Substitutions at the interface of a nanobody and an HPr family protein

The surface covered by the nanobody, on an HPr family phosphocarrier protein from Paenibacillaceae, comprised two helices and their adjoining loops. One helix presented mostly polar and charged side chains and the other a patch of leucines, while the loops added a histidine and basic residues. All structures and binding outcomes described here were computed, not measured.

Target sequence: MQKTYQVMSMSGIHARPAQKIAEVAQKYAEEVHLVKGGQMYNAKSLLMILSMGVRYKEEITVIATGEGSELIINEIGNLLCNK

Starting nanobody: QVQLQESGGGLVQTGGSLRLSCKASGRTSGIELLAWSRQAPGKQREFVASIYVGDDDTYYSGSVKGRFTVSRDNAKETVYLQMNDLKPEDSAVYYCAAVDDYYDDGEPELKLYWGRGTQVTVSS

Predicted structure:
């Protein structure tokens, strides 16, 4: 399952928001990935999230599989949308 | 720029412990986050642990949580990785990383610095 979100943080994804995303992703046993520009990044890895260089208004796709994937995607999507 | 130098690697038996150190030098005032990653032969580098400079908030990969502890000594500009209950799967080159997350000329810019690594070998 996947959904695409527009990042609404004016300063993009910095270390604090990136850690929150990684913490949410780690709570679930399933794989969780972020996609930017056709590249996949492990959402459980703080350093991979930071390496994406996500800016304001960029579109990021969240991909998760398995049971509870819709909930994982929605939680991470809320973090991307500045809430 | 920032230079990172790891130390404390070595050979240890399964169930044993090691403490890694990473000393940061150079323009360290902008560093927001210090981290450890590791790379085993034939595998990709994987995240291990991180600590924030401001409040010492920590984050661990699931594979090391409960066994490894990251900490730092601000006066020595040093980050540590205490590794307990070591397993053969923990054998790798361990790399220190520093994140300088700043805004340059209307564009957010992240600088990620890496050390040269230190070898940890866990024998069965």
């Amino acid at each position: 399952m996947q959904k695409t979100y527009q990042v609404m943080s004016m300063s993009g994804i910095h270390a604090r928001p990136a850690q929150k995303i990684a913490e949410v992703a780690q709570k679930y046993a399933e794989e969780v990935h972020l996609v930017k520009g056709g590249q996949m990044y492990n959402a459980k890895s703080l350093l991979m999230i930071l390496s994406m260089g996500v800016r304001y208004k960029e579109e990021i796709t969240v991909i998760a599989t398995g049971e509870g994937s819709e909930l994982i995607i929605n939680e991470i999507g809320n973090l991307l949308c500045n809430k | 720029q920032v230079q990172l130098q790891e130390s404390g690697g070595g050979l240890v038996q399964t169930g044993g412990s090691l403490r890694l150190s990473c000393k940061a030098s150079g323009r360290t005032s902008g560093i927001e986050l210090l981290a450890w990653s590791r790379q085993a032969p034939g595998k990709q580098r994987e995240f291990v642990a991180s600590i924030y400079v401001g409040d010492d908030d920590t984050y661990y990969s699931g594979s090391v949580k409960g066994r490894f502890t990251v900490s730092r000594d601000n006066a020595k500009e040093t980050v540590y990785l205490q590794m307990n209950d070591l397993k053969p799967e923990d054998s790798a080159v361990y790399y220190c990383a520093a994140v300088d997350d700043y805004y340059d000329d209307g564009e957010p810019e992240l600088k990620l610095y890496w050390g040269r690594g230190t070898q940890v070998t866990v024998s069965s």

Residues were numbered sequentially along each chain, not by an antibody scheme. Each step made substitutions in the best nanobody so far, the incumbent, and was judged against it.

Step 1 made D57T+E107D. In CDR2, D57 had formed a salt bridge with target R16 and a hydrogen bond to target Q19; in CDR3, E107 had paired with target R55. The substitutions rendered the binder far less sticky in the prediction. No reliable pose emerged, though both shorter side chains may have struggled to reach their partners, and threonine also removed a charge.

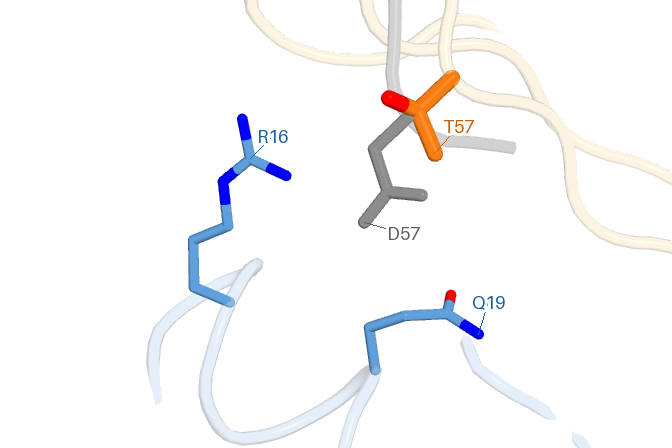
D57T is shown near target R16 and Q19, with the old side chain gray, the new one orange and target residues blue. Dashes in these pictures mark polar contacts in a single prediction; the discussion ignores those that don't recur across predictions.

Step 2 made D57E+D101N, lengthening the acid beside target R16 and neutralizing a CDR3 residue that had hydrogen-bonded to target H14 and the A15 backbone. The pair gave a compromised predicted affinity. E57 still engaged target R16 and Q19, whereas N101 held no lasting contact, suggesting that the cost arose at position 101.

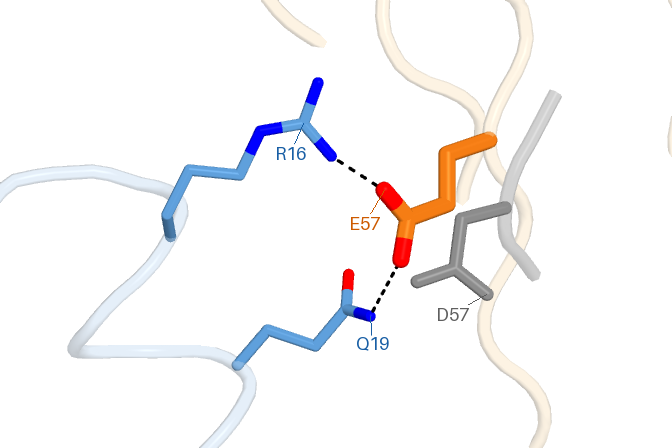
D57E is shown with target R16 and Q19.

Step 3 made L33I+Y59E+L110E+L112F. L33, L110 and, marginally, L112 had met target L46, L50 and L47, respectively. Y59 of CDR2 had lain across target Q19, A22, E23, Q26 and L46, hydrogen-bonding to Q26 and the backbones of A22 and K44. Modelled affinity fell steeply, and the complex could not be placed with confidence. Acids beside target E23 and the nonpolar L50 were plausible liabilities.

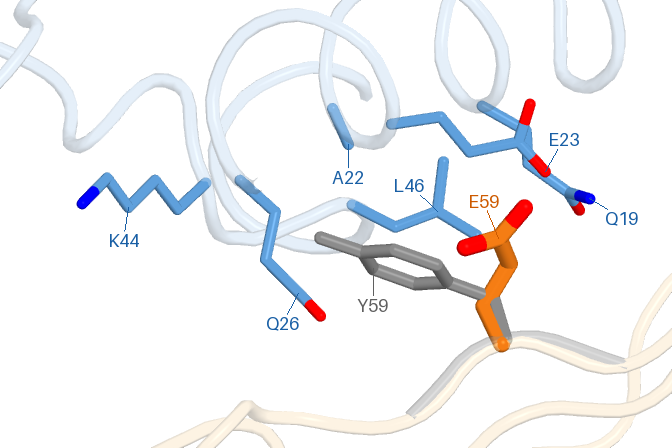
Y59E is laid onto the incumbent's pose near target A22, E23, Q26 and K44.

Step 4 made L33F+Y52V+D55L+D57Y. L33 had touched target L46, while Y52 had rested against target R16 and both aspartates had paired with it. The variant was predicted to bind far more loosely and had no dependable pose. Removing both acids around the arginine may have contributed.

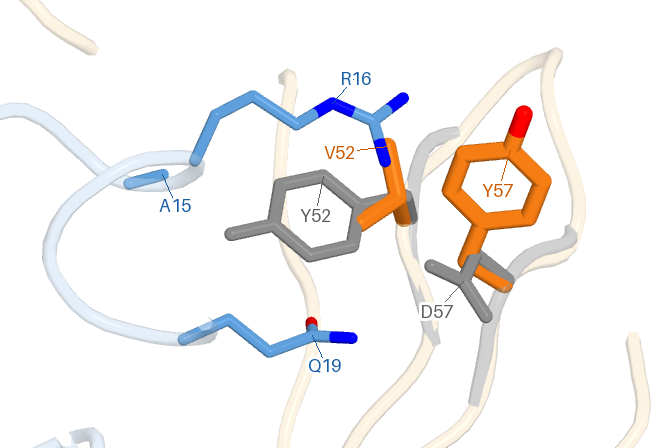
D57Y+Y52V is laid onto the incumbent's pose near target A15, R16 and Q19.

Step 5 made L110Y where CDR3 met target L50. The substitution was computed to be roughly binding-neutral, and the starting design remained the incumbent. Tyrosine kept that contact, although binder E32 left target A15. The position apparently had room for a ring but gained little from it.

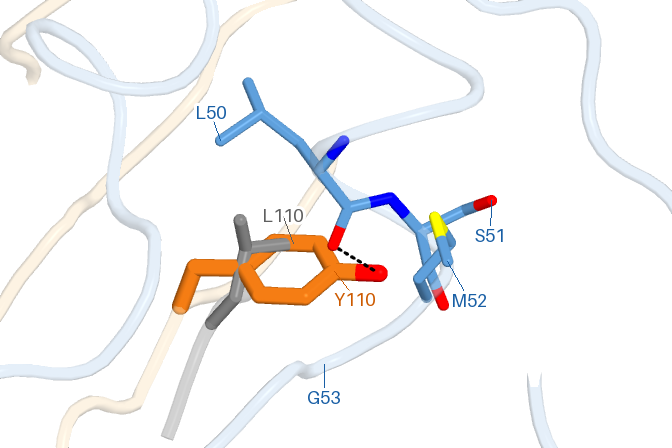
L110Y is shown with target L50, S51, M52 and G53.

Step 6 made P108L+E109L+L110P+L112I in CDR3. P108 had grazed target S11, H14 and R55, E109 had lacked a steady partner, L110 had touched target L50, and L112 had brushed target L47. Predicted affinity improved, and the variant became the incumbent. L108 lay against target H14 and hydrogen-bonded to it through its backbone, L109 reached target R55, P110 retained target L50, and I112 met target L50 and S51. Binder D104 also gained a salt bridge with target R55, while D101 lost its packing against target H14. Broader coverage by the loop probably explained the gain, though no single substitution could be credited.

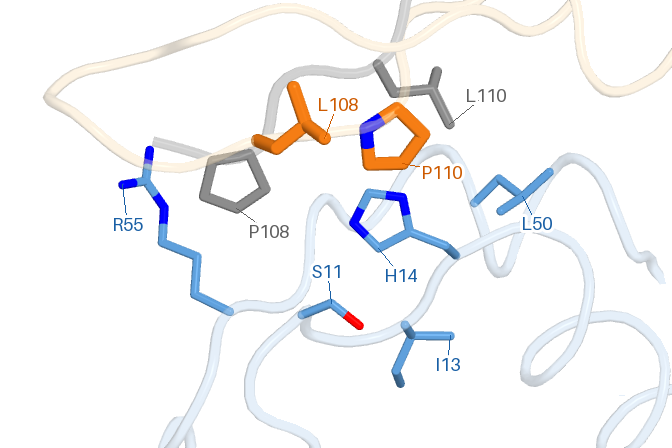
P108L+L110P is shown with target H14, L50 and R55.

Step 7 made Y59D+I112Y, replacing the tyrosine on the polar helix and the isoleucine against target L50 and S51. This left the modelled binder far less adherent, with no credible pose. Aspartate probably could not span the ring's site and may have been repelled by target E23; added bulk at 112 could also have mattered.

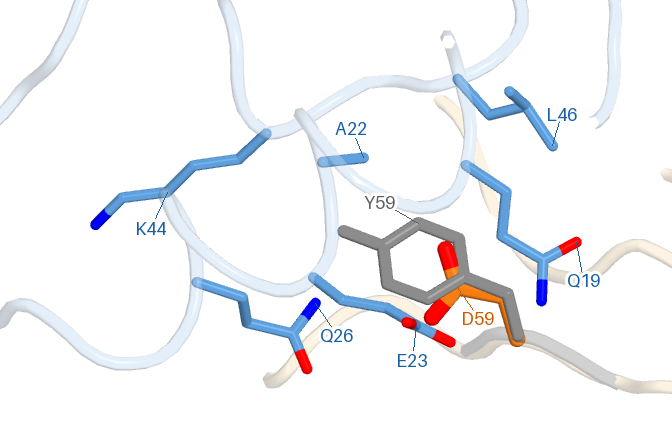
Y59D is laid onto the incumbent's pose near target A22, E23, Q26 and K44.

Step 8 made D55Y+D104H+E107W+P110L. D55 had paired with target R16, D104 and E107 with target R55, and P110 had touched target L50. Together the substitutions gave a severely compromised predicted affinity. Y55 only skimmed its arginine and H104 had no stable partner, although W107 and L110 kept the local packing. Binder D101 and L108 lost hydrogen bonds to target H14. Stripping both acids from around target R55 was a likely cause.

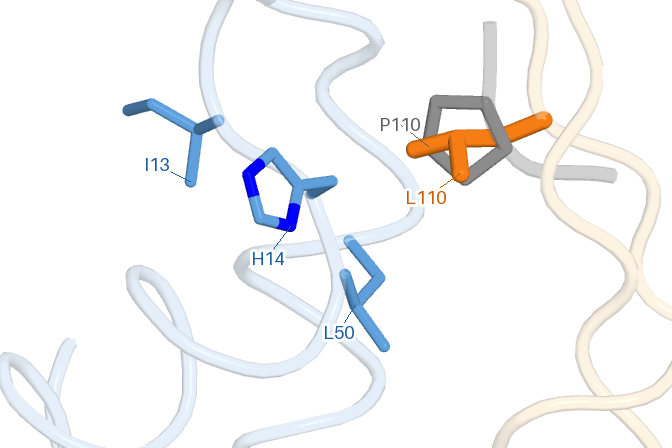
P110L is shown with target I13, H14 and L50.

Step 9 made L33Y+Y52W+Y59R+I112K, at residues that had contacted the target's L46, R16, polar helix and L50 region, respectively. Computed affinity dropped sharply, and no trustworthy pose resulted. Larger rings may have crowded the interface, and the new charges may have been costly to bury.

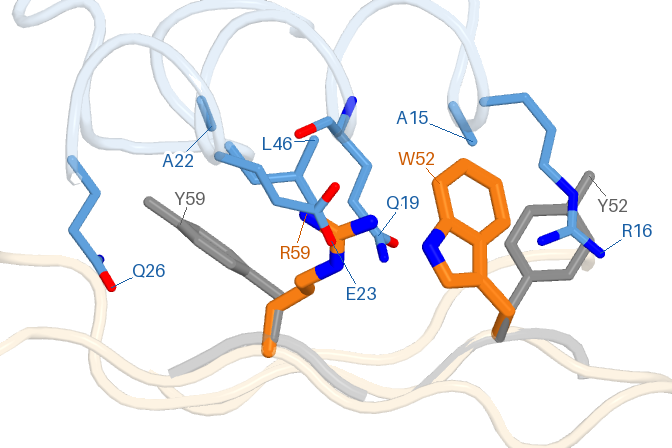
Y59R+Y52W is laid onto the incumbent's pose near target R16, Q19, E23 and L46.

Step 10 made D55Y+E107D, altering the salt-bridge partners of target R16 and R55. The variant was predicted to bind more tightly and became the incumbent. Y55 rested on target R16, and D107 kept the bridge to target R55, although D104 lost its own. Binder Y52 gained hydrogen bonds to the backbone of target A15 and R16, and the D101 backbone bonded to target H14. An aromatic ring can lie favorably against arginine, which may have helped. Both substitutions had appeared in much poorer variants, so their value evidently depended on the surrounding sequence, or had been masked by accompanying changes.

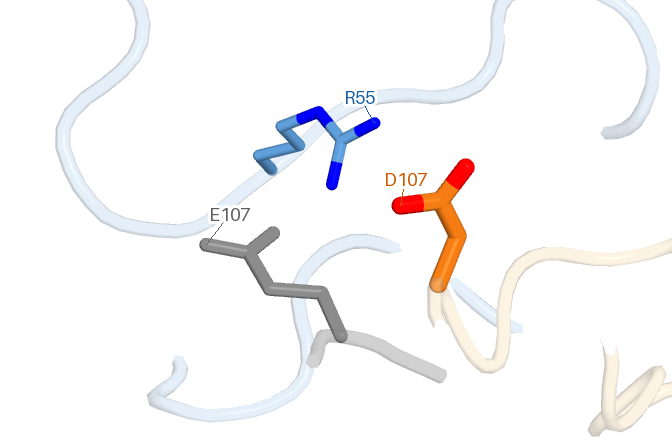
E107D is shown with target R55.

Step 11 made Y102P+I112R. Y102 had lain against target H14, and I112 against target L47, L50 and S51. The pair greatly hindered predicted binding and left the pose unresolved. Proline may have distorted CDR3, and arginine probably suited the leucine patch poorly.

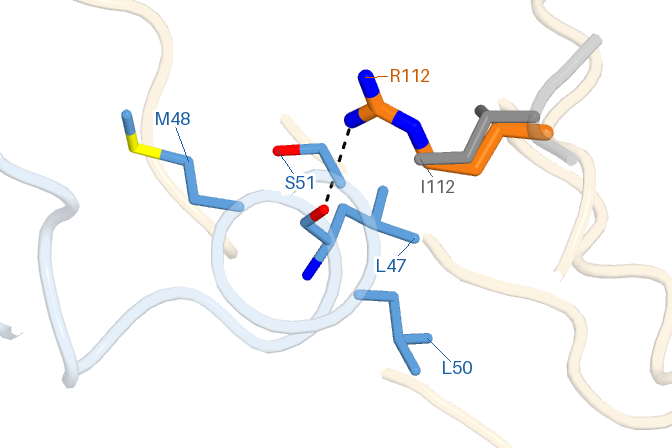
I112R is shown with target L47, M48, L50 and S51.

Step 12 made Y59F+A97S, removing the hydroxyl from the tyrosine on the polar helix and adding one where alanine had grazed target L47. Expected affinity worsened greatly. F59 still covered that helix but no longer touched target L46 or hydrogen-bonded to target A22, Q26 and K44; S97 remained peripheral. Binder Y60 and D101 also lost hydrogen bonds. The missing hydroxyl was the likelier cause, although it was not tested alone.

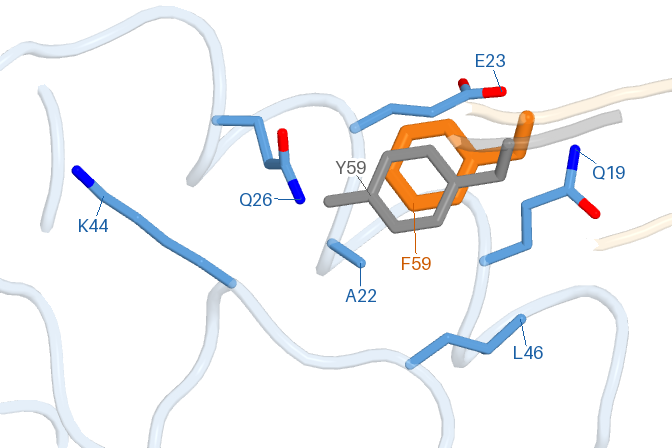
Y59F is shown with target A22, Q26, K44 and L46.

Step 13 made S50K at a CDR2 residue in slight contact with target L46. It made the binder far less sticky in the model, and no convincing pose was found. A long, charged side chain probably could not fit where serine had sat beside the leucine.

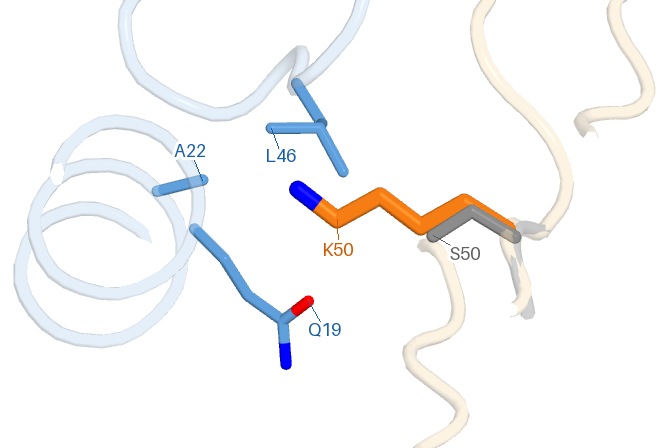
S50K is laid onto the incumbent's pose near target Q19, A22 and L46.

Step 14 made Y59K alone, at the ring lying between the polar helix and target L46. It gave a much reduced predicted affinity. Lysine touched target Q19 and formed a salt bridge with target E23, but the tyrosine's hydrogen bonds disappeared, as did binder F47's contact with target L47. An added charge pair apparently could not replace the ring and its hydroxyl.

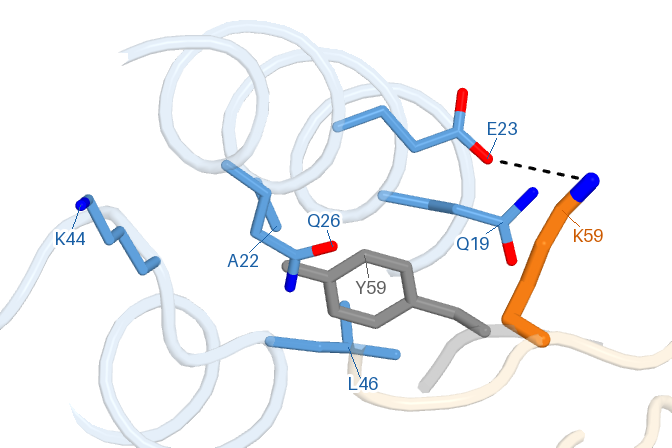
Y59K is shown with target Q19, E23, Q26 and L46.

Step 15 made Y52D, replacing a ring that had rested on target A15 and R16 and hydrogen-bonded to their backbone. Modelled affinity was approximately preserved, and the incumbent stayed. D52 formed a salt bridge with target R16. In CDR3, D104 regained target R55 and L108 again leaned on target H14, while D101 lost some contact with target H14 and A15. Gains and losses seemed to cancel.

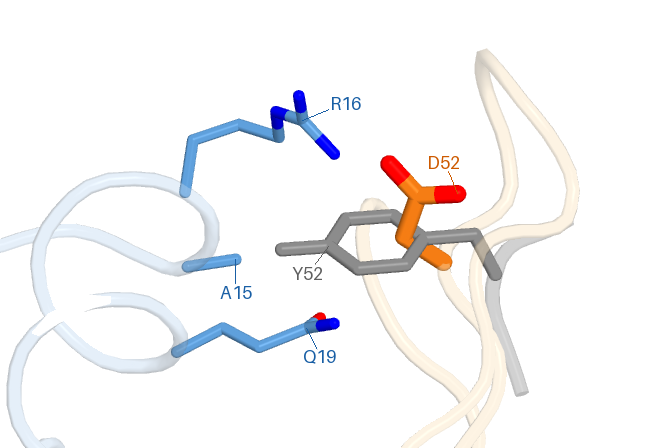
Y52D is shown with target A15, R16 and Q19.

Step 16 made Y52M at the same site beside target A15 and R16. The variant was computed to bind more tightly and became the incumbent. Methionine gave up the hydrogen bonds but kept the packing and extended it to target Q19. Because the CDR3 contacts shifted just as they had with aspartate, the flexible, nonpolar side chain's fit was the likelier source of the gain.

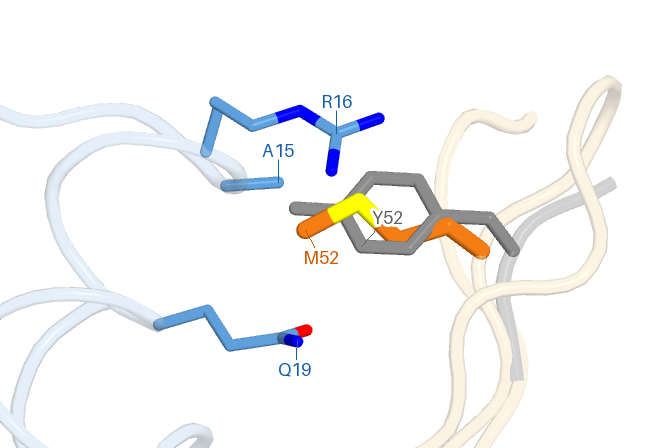
Y52M is shown with target A15, R16 and Q19.

Step 17 made A35P at a CDR1 residue that had touched target L47. The substitution strongly hindered modelled binding. Proline only brushed target L46, and CDR3 lost contacts from L108 and P110 to target H14 and from I112 to target S51, although D101 recovered some. Lacking an amide hydrogen, proline may have disturbed the strand supporting this face.

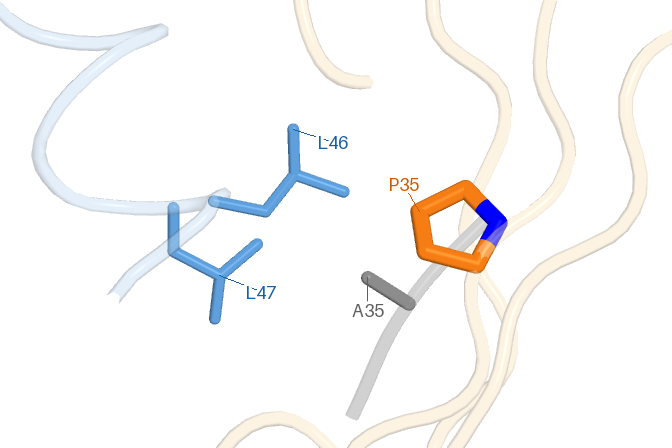
A35P is shown with target L46 and L47.

The best design was that of step 16, carrying Y52M+D55Y+E107D+P108L+E109L+L110P+L112I. It had a confidently modelled interface and was predicted to bind far better than the start.

Final nanobody: QVQLQESGGGLVQTGGSLRLSCKASGRTSGIELLAWSRQAPGKQREFVASIMVGYDDTYYSGSVKGRFTVSRDNAKETVYLQMNDLKPEDSAVYYCAAVDDYYDDGDLLPKIYWGRGTQVTVSS

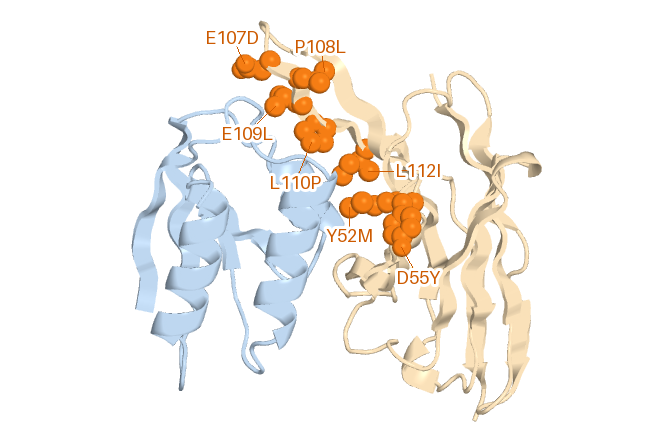
The final complex is shown with the target pale blue, the binder pale orange and side chains that differ from the start as orange spheres.

Overall, the predictions favored tyrosine at binder position 59, with its ring on the polar helix and its hydroxyl available for hydrogen bonds. Around target R16 they favored an acid at 57, flanked by methionine at 52 and tyrosine at 55. Target R55 was best served by an acid at 107, supported by binder D104 and L109, and target H14 by binder D101 and L108. The target's leucine patch was covered by nonpolar binder residues L33, A35, F47, V99, P110, I112 and W114. Many of these preferences rested on combined substitutions or on contacts alone. The predictions most clearly disfavored lysine at binder position 50 or 59 and proline at 35; less directly, they argued against other replacements of Y59, charges facing the leucine patch, and leaving either target arginine without an acidic partner.